The target is a response regulatory domain-containing protein from Ignavibacteria.

Target sequence: MEAKPKILVLEDDDIIKQVYRALFTKTSEFDLVFCKNDTEIQEELAKNHFDLFLIDLGLGQGKDGVEIIRDLRQIEEYRTTPIMVITAYTTMKDERDCLIAGATKFIRKPFDNNKIRNEIKNLTANIS

Starting nanobody, numbered sequentially along the chain: QVQLVESGGALVQPGGSLRLSCAASGFTISISVMRWYRQAPGKEREWVAGMAPYYNITSYEDSVKGRFTISRDDARNTVYLQMNSLKPEDTAVYYCNVRIRGEYWGQGTQVTVSS

Predicted structure:
Amino acid sequence: MEAKPKILVLEDDDIIKQVYRALFTKTSEFDLVFCKNDTEIQEELAKNHFDLFLIDLGLGQGKDGVEIIRDLRQIEEYRTTPIMVITAYTTMKDERDCLIAGATKFIRKPFDNNKIRNEIKNLTANIS
Amino acid sequence: QVQLVESGGALVQPGGSLRLSCAASGFTISISVMRWYRQAPGKEREWVAGMAPYYNITSYEDSVKGRFTISRDDARNTVYLQMNSLKPEDTAVYYCNVRIRGEYWGQGTQVTVSS
């Protein structure tokens, strides 16, 4: 009874959460769990296994995002799990810091919905 | 080799308390997500409680919140489940779980709550 891939989405904006739900609700391809901050992430990790992390960062949240990525990579269960960062960051330093911390993919806002769906499909295609 | 050994299960009366232990070897619990599951006869195994490795963040299934407490002793590499105000529906085999490039389970410990 292996279920569809479970994705943890860091996003605290209700409108943006609706965008992510709309991306995947029609096909029911993925099980999305939303967290608004690191505390909620850790609570969900205590319960569920996740196949991908989608870290949606707003302006000025770069340091918090890097720390979250680094913390995830220190957990044995998630050493290699895909981490996809989506952000309005405009600096190359912010992108580099996220990748050095362990992000798998970095996507700048605004983004193409189909591109995001395809990236998630690709990154979760080899789940085990 | 990753190994988990549960202990502390017993027969108790409703309202009673028990503390379960899960001795871990072959890995370090302080960097792992540790979880407790239970399985009642004829039912699927269900998640009960878990502990993320940082900031002592814990999470509980709704029916056990306020009654059960997960904790750990990093020096002994052991995870605990303190169960208070036990009810007959808590009767189950309790399992400790970790996921490290694969999922590992202990052998389980039986908890029976009956008058």
């Amino acid at each position: 009874m292996e279920a569809k891939p479970k994705i943890l989405v860091l996003e605290d904006d209700d409108i943006i959460k609706q965008v992510y739900r709309a991306l995947f609700t029609k096909t029911s391809e993925f099980d999305l769990v939303f967290c608004k901050n690191d505390t909620e992430i850790q609570e969900e990790l205590a319960k569920n296994h996740f196949d991908l992390f989608l870290i949606d960062l707003g302006l000025g949240q770069g340091k918090d995002g890097v720390e979250i990525i680094r913390d995830l990579r220190q957990i044995e269960e998630y050493r290699t799990t895909p981490i996809m960062v989506i952000t309005a960051y405009t600096t190359m330093k912010d992108e580099r810091d996220c990748l050095i911390a362990g992000a798998t993919k970095f996507i700048r806002k605004p983004f193409d919905n189909n591109k995001i769906r395809n990236e998630i499909k690709n990154l979760t295609a080899n789940i085990s | 080799q990753v190994q988990l050994v549960e202990s502390g299960g017993a027969l108790v009366q409703p309202g009673g308390s028990l503390r379960l232990s899960c001795a871990a070897s072959g890995f370090t619990i302080s960097i792992s997500v540790m979880r407790w599951y239970r399985q009642a006869p004829g039912k699927e195994r269900e998640w009960v409680a878990g502990m993320a490795p940082y900031y002592n963040i814990t999470s509980y299934e709704d029916s056990v919140k306020g009654r059960f407490t997960i904790s750990r002793d990093d020096a002994r590499n052991t995870v605990y489940l303190q169960m208070n105000s036990l009810k007959p529906e808590d009767t189950a085999v309790y399992y400790c779980n970790v996921r490290i490039r694969g999922e590992y389970w202990g052998q389980g410990t039986q908890v029976t709550v009956s008058s």

All structures and effects on binding described here are inferred by computation, and none has been observed experimentally.

## Step 1: Arg99Phe

Arg99Phe, in the binder's CDR3, is predicted to be strongly beneficial and becomes the baseline. Phenylalanine lies against the same target residues as arginine did, His49 and Glu77, so the gain may come from a flat, nonpolar ring fitting that surface better than a flexible, charged chain. The binder's Arg101 also gains a salt bridge to target Glu76, which may contribute.

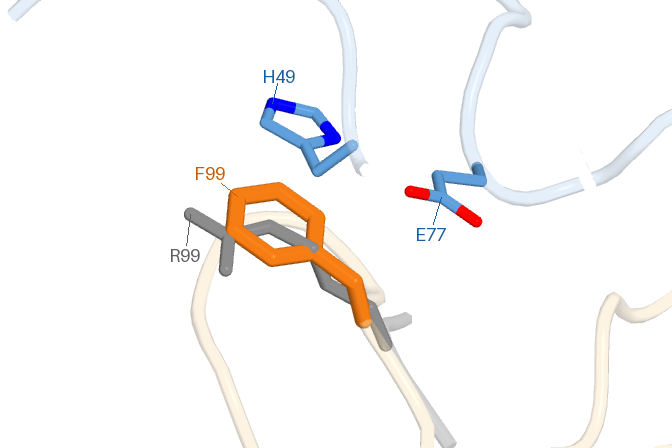
Arg99Phe beside target His49 and Glu77, with the old side chain in gray, the new one in orange and the target's residues in blue. Each close-up shows one of several predicted models, with close polar atoms joined by dashes; only those that persist from model to model count as bonds in the text.

## Step 2: Phe99Ser

With Phe99Ser at the same CDR3 position, predicted binding is greatly reduced, and the baseline keeps phenylalanine. Serine still touches target Glu77 but no longer reaches His49. The position appears to need enough side chain to cover both.

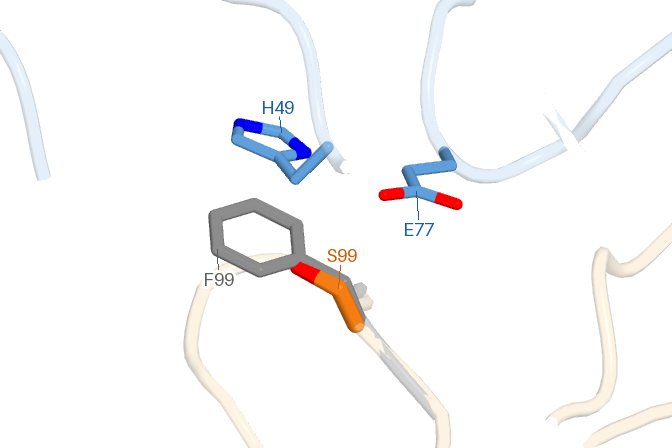
Phe99Ser with target His49 and Glu77.

## Step 3: Ser59Tyr

Ser59Tyr, in CDR2, is predicted to be strongly deleterious and is set aside. The original serine only grazes Glu43 and Ala46 on a target helix. The tyrosine variant cannot be placed reliably on the target, so its contacts are unknown. One plausible reading is that there is too little room beside the helix for an aromatic ring.

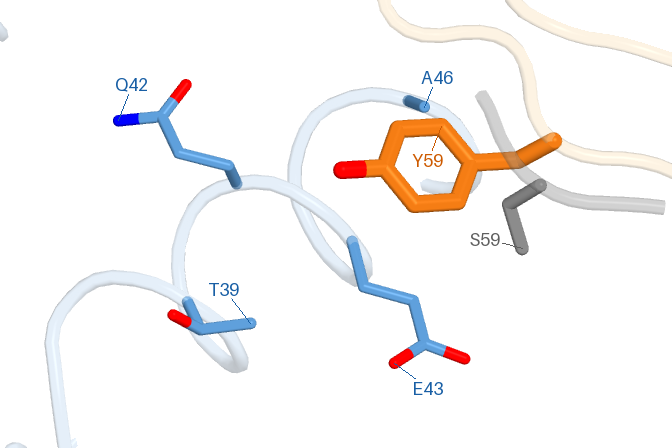
Ser59Tyr near target Thr39, Gln42, Glu43 and Ala46.

## Step 4: Ile31Arg

Ile31Arg, in CDR1, leaves predicted binding essentially unchanged, so isoleucine stays. Isoleucine rests against target Glu76, and their backbones share a hydrogen bond. Arginine preserves that bond, forms a salt bridge with Glu76, and both touches target Gln74 and hydrogen-bonds to its backbone. It also comes close to the target's Arg79, where repulsion between like charges may cancel the gains.

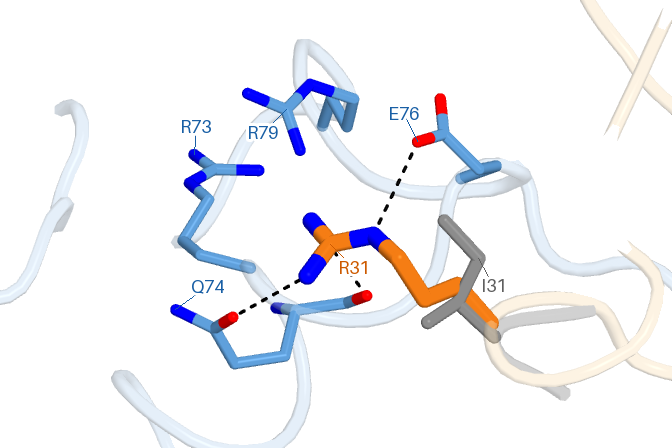
Ile31Arg among target Arg73, Gln74, Glu76 and Arg79.

## Step 5: Arg35Leu

Predicted binding is greatly reduced by Arg35Leu in CDR1, and the change is dropped. In the baseline, Arg35 hydrogen-bonds to the target backbone at Leu45, Ala46, Lys47 and Asn48, lies along Ala46 and Lys47, and forms a salt bridge with Glu77. This stretch is where a helix ends, a setting in which free carbonyl oxygens suit a positively charged donor. Leucine's side chain offers neither charge nor hydrogen bonds, and the variant yields no dependable model of the complex.

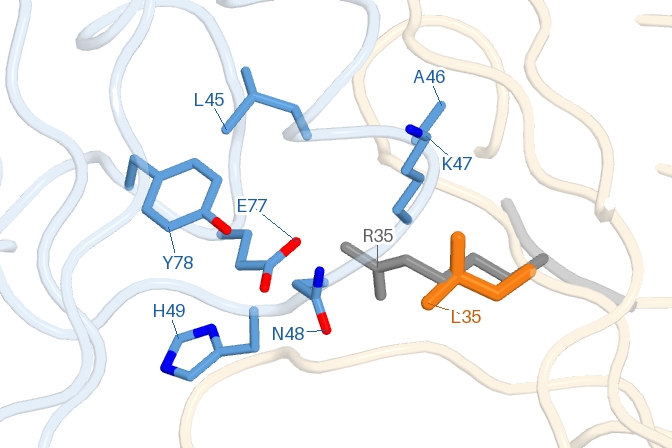
Arg35Leu with target Leu45 through His49, Glu77 and Tyr78.

## Step 6: Phe99His

Phe99His, in CDR3, is predicted to be deleterious, and Phe99 remains. Histidine touches target His49 and Glu77 just as phenylalanine does, so the contacts alone do not explain the loss. Taken with arginine and serine, it suggests that this surface prefers a side chain that is both large and nonpolar.

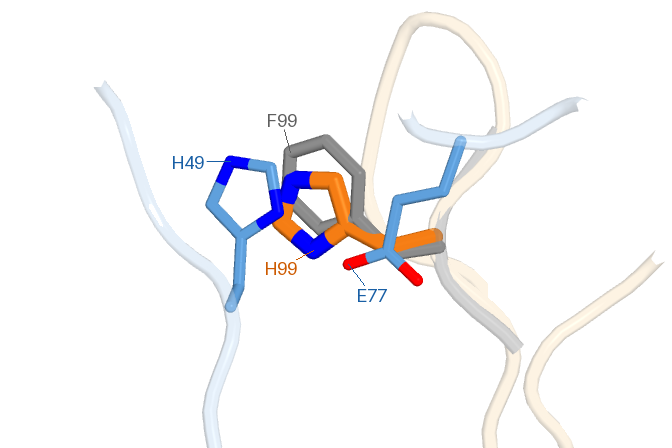
Phe99His against target His49 and Glu77.

## Step 7: Ile100Lys

Ile100Lys, also in CDR3, reduces predicted binding and is not kept. Lysine maintains isoleucine's contact with target Glu76 and adds a salt bridge to it, but the binder's Arg101 loses its own bridge to that glutamate. The new charge seems to displace an existing partner, while giving up a compact hydrophobic side chain.

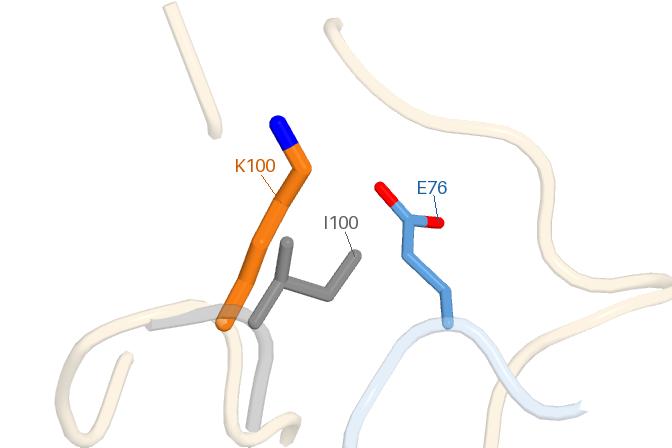
Ile100Lys next to target Glu76.

## Step 8: Arg35Asp and Ile57Asn

Together, Arg35Asp in CDR1 and Ile57Asn in CDR2 are predicted to be strongly deleterious, and neither is retained. No trustworthy bound arrangement emerges. Aspartate would put a negative charge where arginine meets the target's backbone carbonyls and Glu77, while asparagine replaces an isoleucine that lies against target Gln42 and Glu43. Step 5 makes the loss of arginine a likely cause, but the effect of Ile57Asn cannot be separated out.

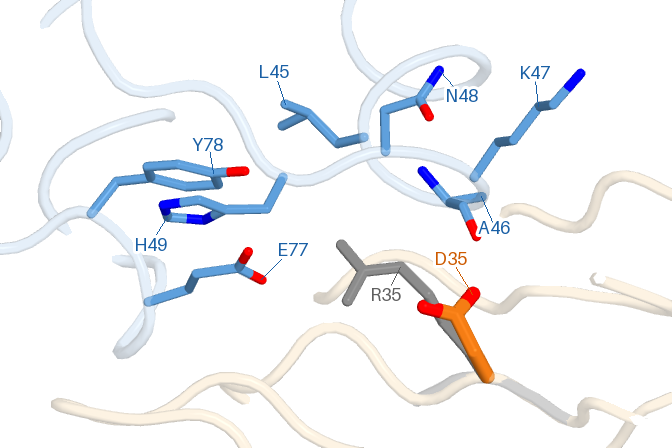
Arg35Asp, with the variant laid onto the earlier design's pose, near target Leu45 through His49, Glu77 and Tyr78.

## Step 9: Ala52Leu

Ala52Leu, in CDR2, improves predicted binding and joins Phe99 in the baseline. Alanine touches only target Gln42, whereas leucine extends along the helix to Leu45 and Ala46 as well, probably burying more nonpolar surface. Other contacts shift too. The binder's framework Tyr37 gains a hydrogen bond to the backbone of target Lys47, while the binder's Val33 loses touch with target Ala46 and its Ile57 with target Glu43.

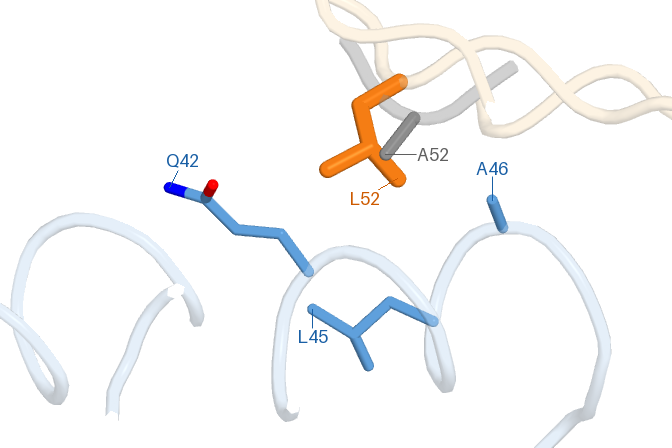
Ala52Leu along target Gln42, Leu45 and Ala46.

## Step 10: Ser59Asn

Ser59Asn, in CDR2, is predicted to be neutral, and the baseline is left as it is. Where serine only brushes target Glu43 and Ala46, asparagine settles against Glu43 and hydrogen-bonds to its backbone. Such a bond may do little more than replace one with water. Set beside the tyrosine result, this suggests room for a modest side chain but not a bulky one.

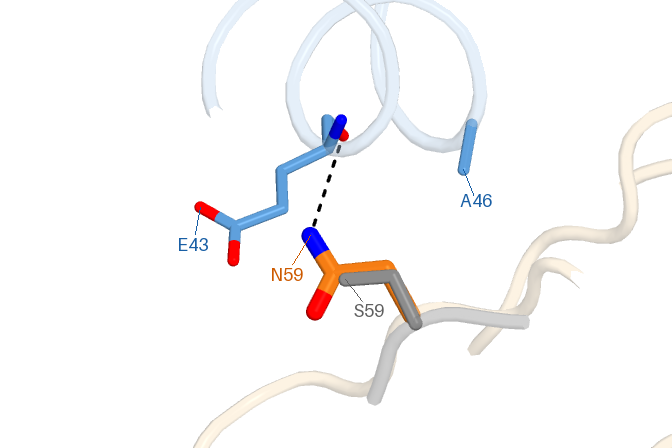
Ser59Asn beside target Glu43 and Ala46.

## Step 11: Arg35Trp

For Arg35Trp in CDR1, the prediction is a large reduction in binding, so arginine stays. Tryptophan spreads across target Ala46, Lys47, Asn48 and His49 and keeps a hydrogen bond to the Ala46 backbone. It gives up arginine's bonds to the Leu45 and Asn48 backbones and the salt bridge with Glu77, and the binder's Tyr37 loses its bond to target Lys47. Broader surface contact apparently cannot replace this polar network.

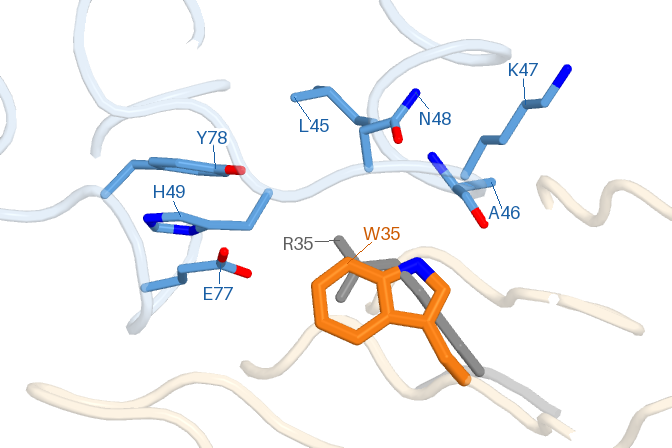
Arg35Trp with target Leu45 through His49, Glu77 and Tyr78.

## Step 12: Pro53Leu and Ile57Val

The CDR2 pair Pro53Leu and Ile57Val leaves predicted binding about the same and is not carried forward. Proline sits against target Ile75, but leucine finds no lasting contact. Valine touches target Gln42 as isoleucine does. Meanwhile, the binder's Tyr55 picks up contact with target Ile75 and a hydrogen bond to the backbone of Asp71. The loop may be compensating for the lost proline contact, though the individual effects of the changes are unresolved.

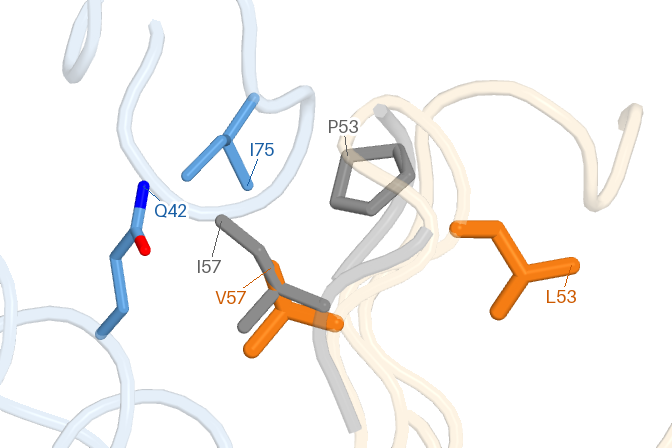
Pro53Leu and Ile57Val with target Gln42 and Ile75.

## Step 13: Val33Ile and Ile57Thr

Val33Ile in CDR1 and Ile57Thr in CDR2 are jointly predicted to be beneficial, and both enter the baseline. At position 33, the slightly longer isoleucine keeps valine's contact with target Ile75 and also reaches Leu45, linking two hydrophobic side chains. At position 57, threonine turns a nonpolar contact with target Gln42 into a hydrogen bond, which suits glutamine's amide. The binder's Tyr55 also comes to rest against Gln42. Either change could account for the gain, or both may contribute.

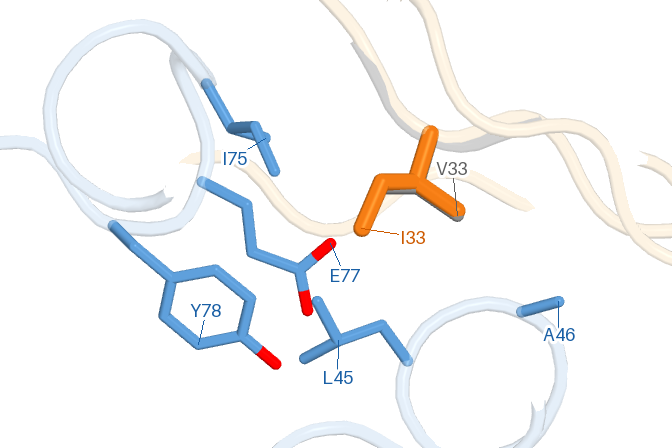
Val33Ile among target Leu45, Ala46, Ile75, Glu77 and Tyr78.

## Step 14: Tyr55Phe

Predicted binding is essentially unchanged by Tyr55Phe in CDR2, and tyrosine is kept. In the current baseline, Tyr55 lies against target Gln42 and Asp71 and hydrogen-bonds to Asp71. Phenylalanine preserves the ring contacts without the bond, which suggests that the hydroxyl adds little.

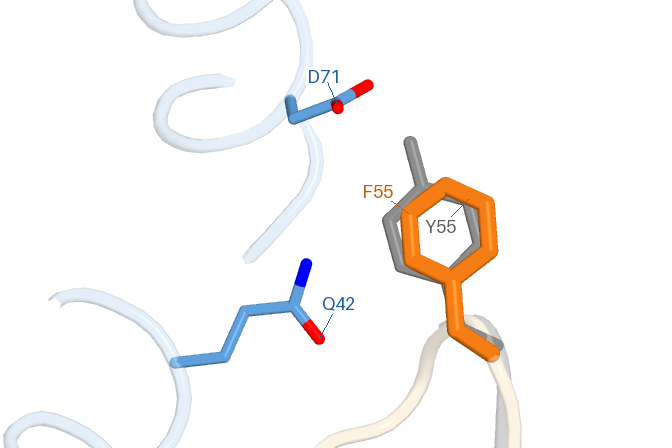
Tyr55Phe with target Gln42 and Asp71.

## Step 15: Arg35Tyr

Arg35Tyr, in CDR1, is predicted to be deleterious and is discarded. Like arginine, tyrosine lies along target Ala46 and Lys47 and hydrogen-bonds to the backbones of Leu45 and Asn48. It lacks the bond to Ala46 and the salt bridge with Glu77. Keeping more of the polar network may explain why this loss is milder than those with leucine or tryptophan, but a neutral hydroxyl still appears to fall short of arginine's charged tip.

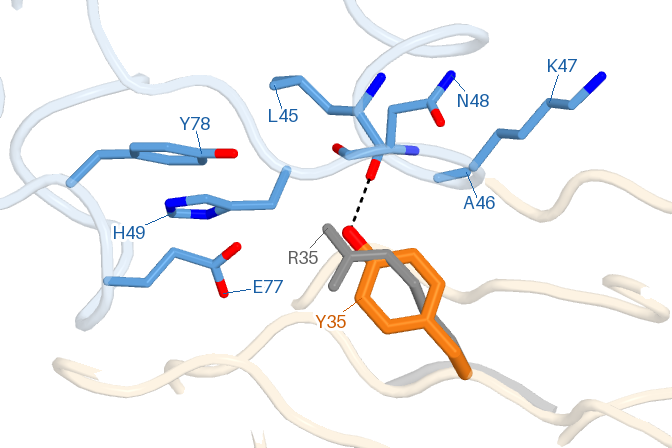
Arg35Tyr with target Leu45 through His49, Glu77 and Tyr78.

## Step 16: Tyr54Leu and Tyr55Phe

Combining Tyr54Leu and Tyr55Phe in CDR2 has a neutral predicted effect, so both tyrosines remain. Tyr54 covers target Gln74 and Ile75 and hydrogen-bonds to the Gln74 backbone, whereas leucine makes only glancing contact with Asp71 and Gln74. Phe55 still touches target Asp71 but loses the hydrogen bond to it and the contact with Gln42. That so much can go at no clear cost suggests this part of the loop contributes less than its contacts imply.

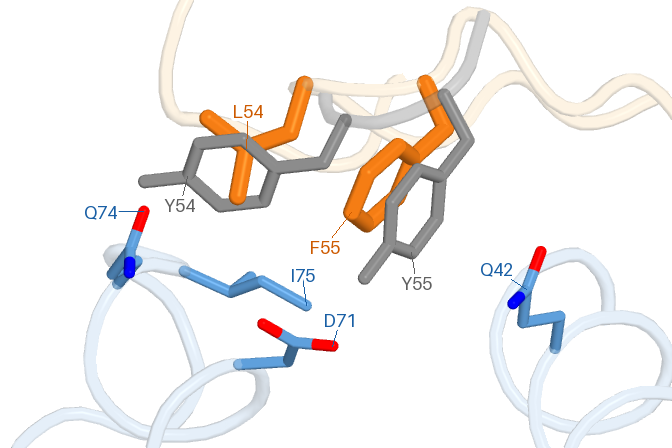
Tyr54Leu and Tyr55Phe near target Gln42, Asp71, Gln74 and Ile75.

## Step 17: Gly50Tyr

Gly50Tyr, in CDR2, greatly reduces predicted binding, and glycine stays. The glycine is in marginal contact with target Ala46, and the tyrosine variant's position on the target is too uncertain to interpret. A large ring here probably crowds the helix or neighboring binder side chains. As at position 59, light contact need not mean there is space to fill.

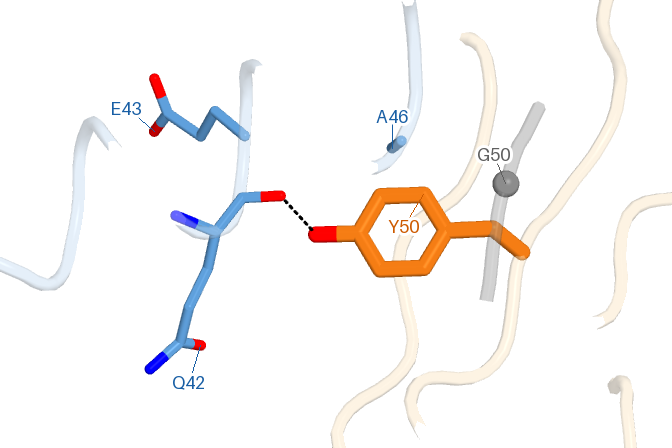
Gly50Tyr near target Gln42, Glu43 and Ala46.

## Step 18: Ser32Asn and Tyr55Phe

Ser32Asn in CDR1, paired with Tyr55Phe in CDR2, is predicted to be neutral, and the baseline stands. Asparagine hydrogen-bonds to target Glu76, which serine scarcely reaches. Phe55 remains against target Asp71 but loses the hydrogen bond to it and the contact with Gln42. Since Tyr55Phe alone is neutral, the new bond to Glu76 probably adds little.

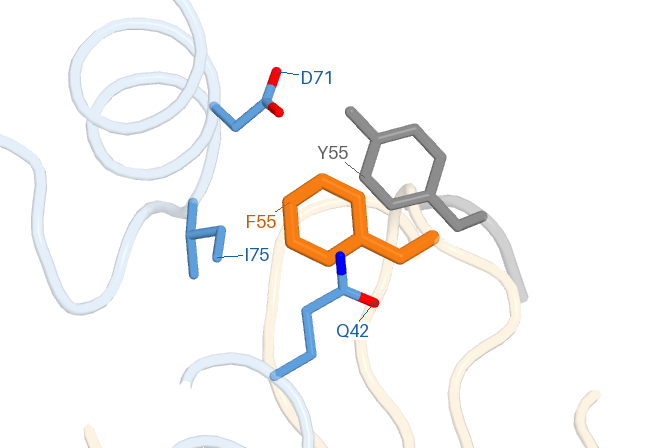
Tyr55Phe with target Gln42, Asp71 and Ile75.

## The resulting design

The best design overall is the baseline from step 13, carrying Val33Ile, Ala52Leu, Ile57Thr and Arg99Phe. Its predicted binding is greatly improved over the starting nanobody, and its interface is modelled with confidence.

Final sequence: QVQLVESGGALVQPGGSLRLSCAASGFTISISIMRWYRQAPGKEREWVAGMLPYYNTTSYEDSVKGRFTISRDDARNTVYLQMNSLKPEDTAVYYCNVFIRGEYWGQGTQVTVSS

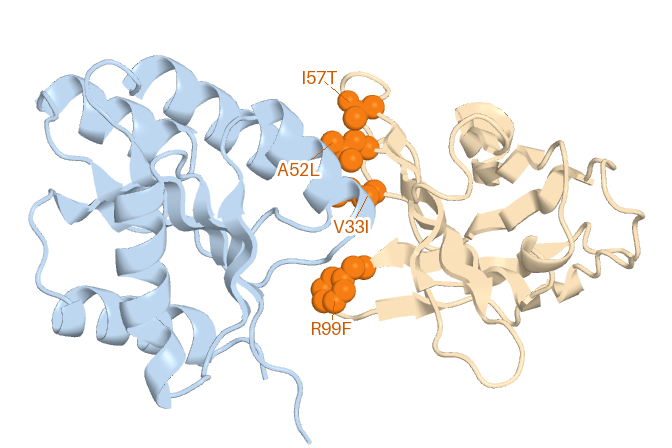
The whole final complex, with the target in pale blue, the binder in pale orange and the side chains that differ from the start as orange spheres.

## What this target wants from a binder

The predictions favor arginine at binder position 35, bonding to the target backbone where the helix ends around Leu45 to Asn48 and pairing with Glu77. Every replacement tried reduces predicted binding. Position 99 does best with a large nonpolar ring over target His49 and Glu77, with phenylalanine ahead of arginine, histidine and serine.

Along the helix, the models favor medium-sized hydrophobic side chains: Leu52 against target Gln42, Leu45 and Ala46, and Ile33 between target Leu45 and Ile75. The evidence for Ile33 is shared with Thr57, a small polar partner for target Gln42. The binder's framework Trp47 also contacts target Ala46 and Lys47, though its importance is untested.

Target Glu76 appears adequately served by the binder's Ile31, Ile100 and Arg101. Extra charge or hydrogen bonding there brings no predicted gain, and lysine at position 100 is unfavorable. Binder positions 53 to 55, facing target Asp71, Gln74 and Ile75, tolerate the substitutions tried. Above all, the predictions argue against giving up Arg35, shrinking Phe99 or making it polar, and placing bulky rings at positions 50 and 59, where small residues suit the approach to the helix.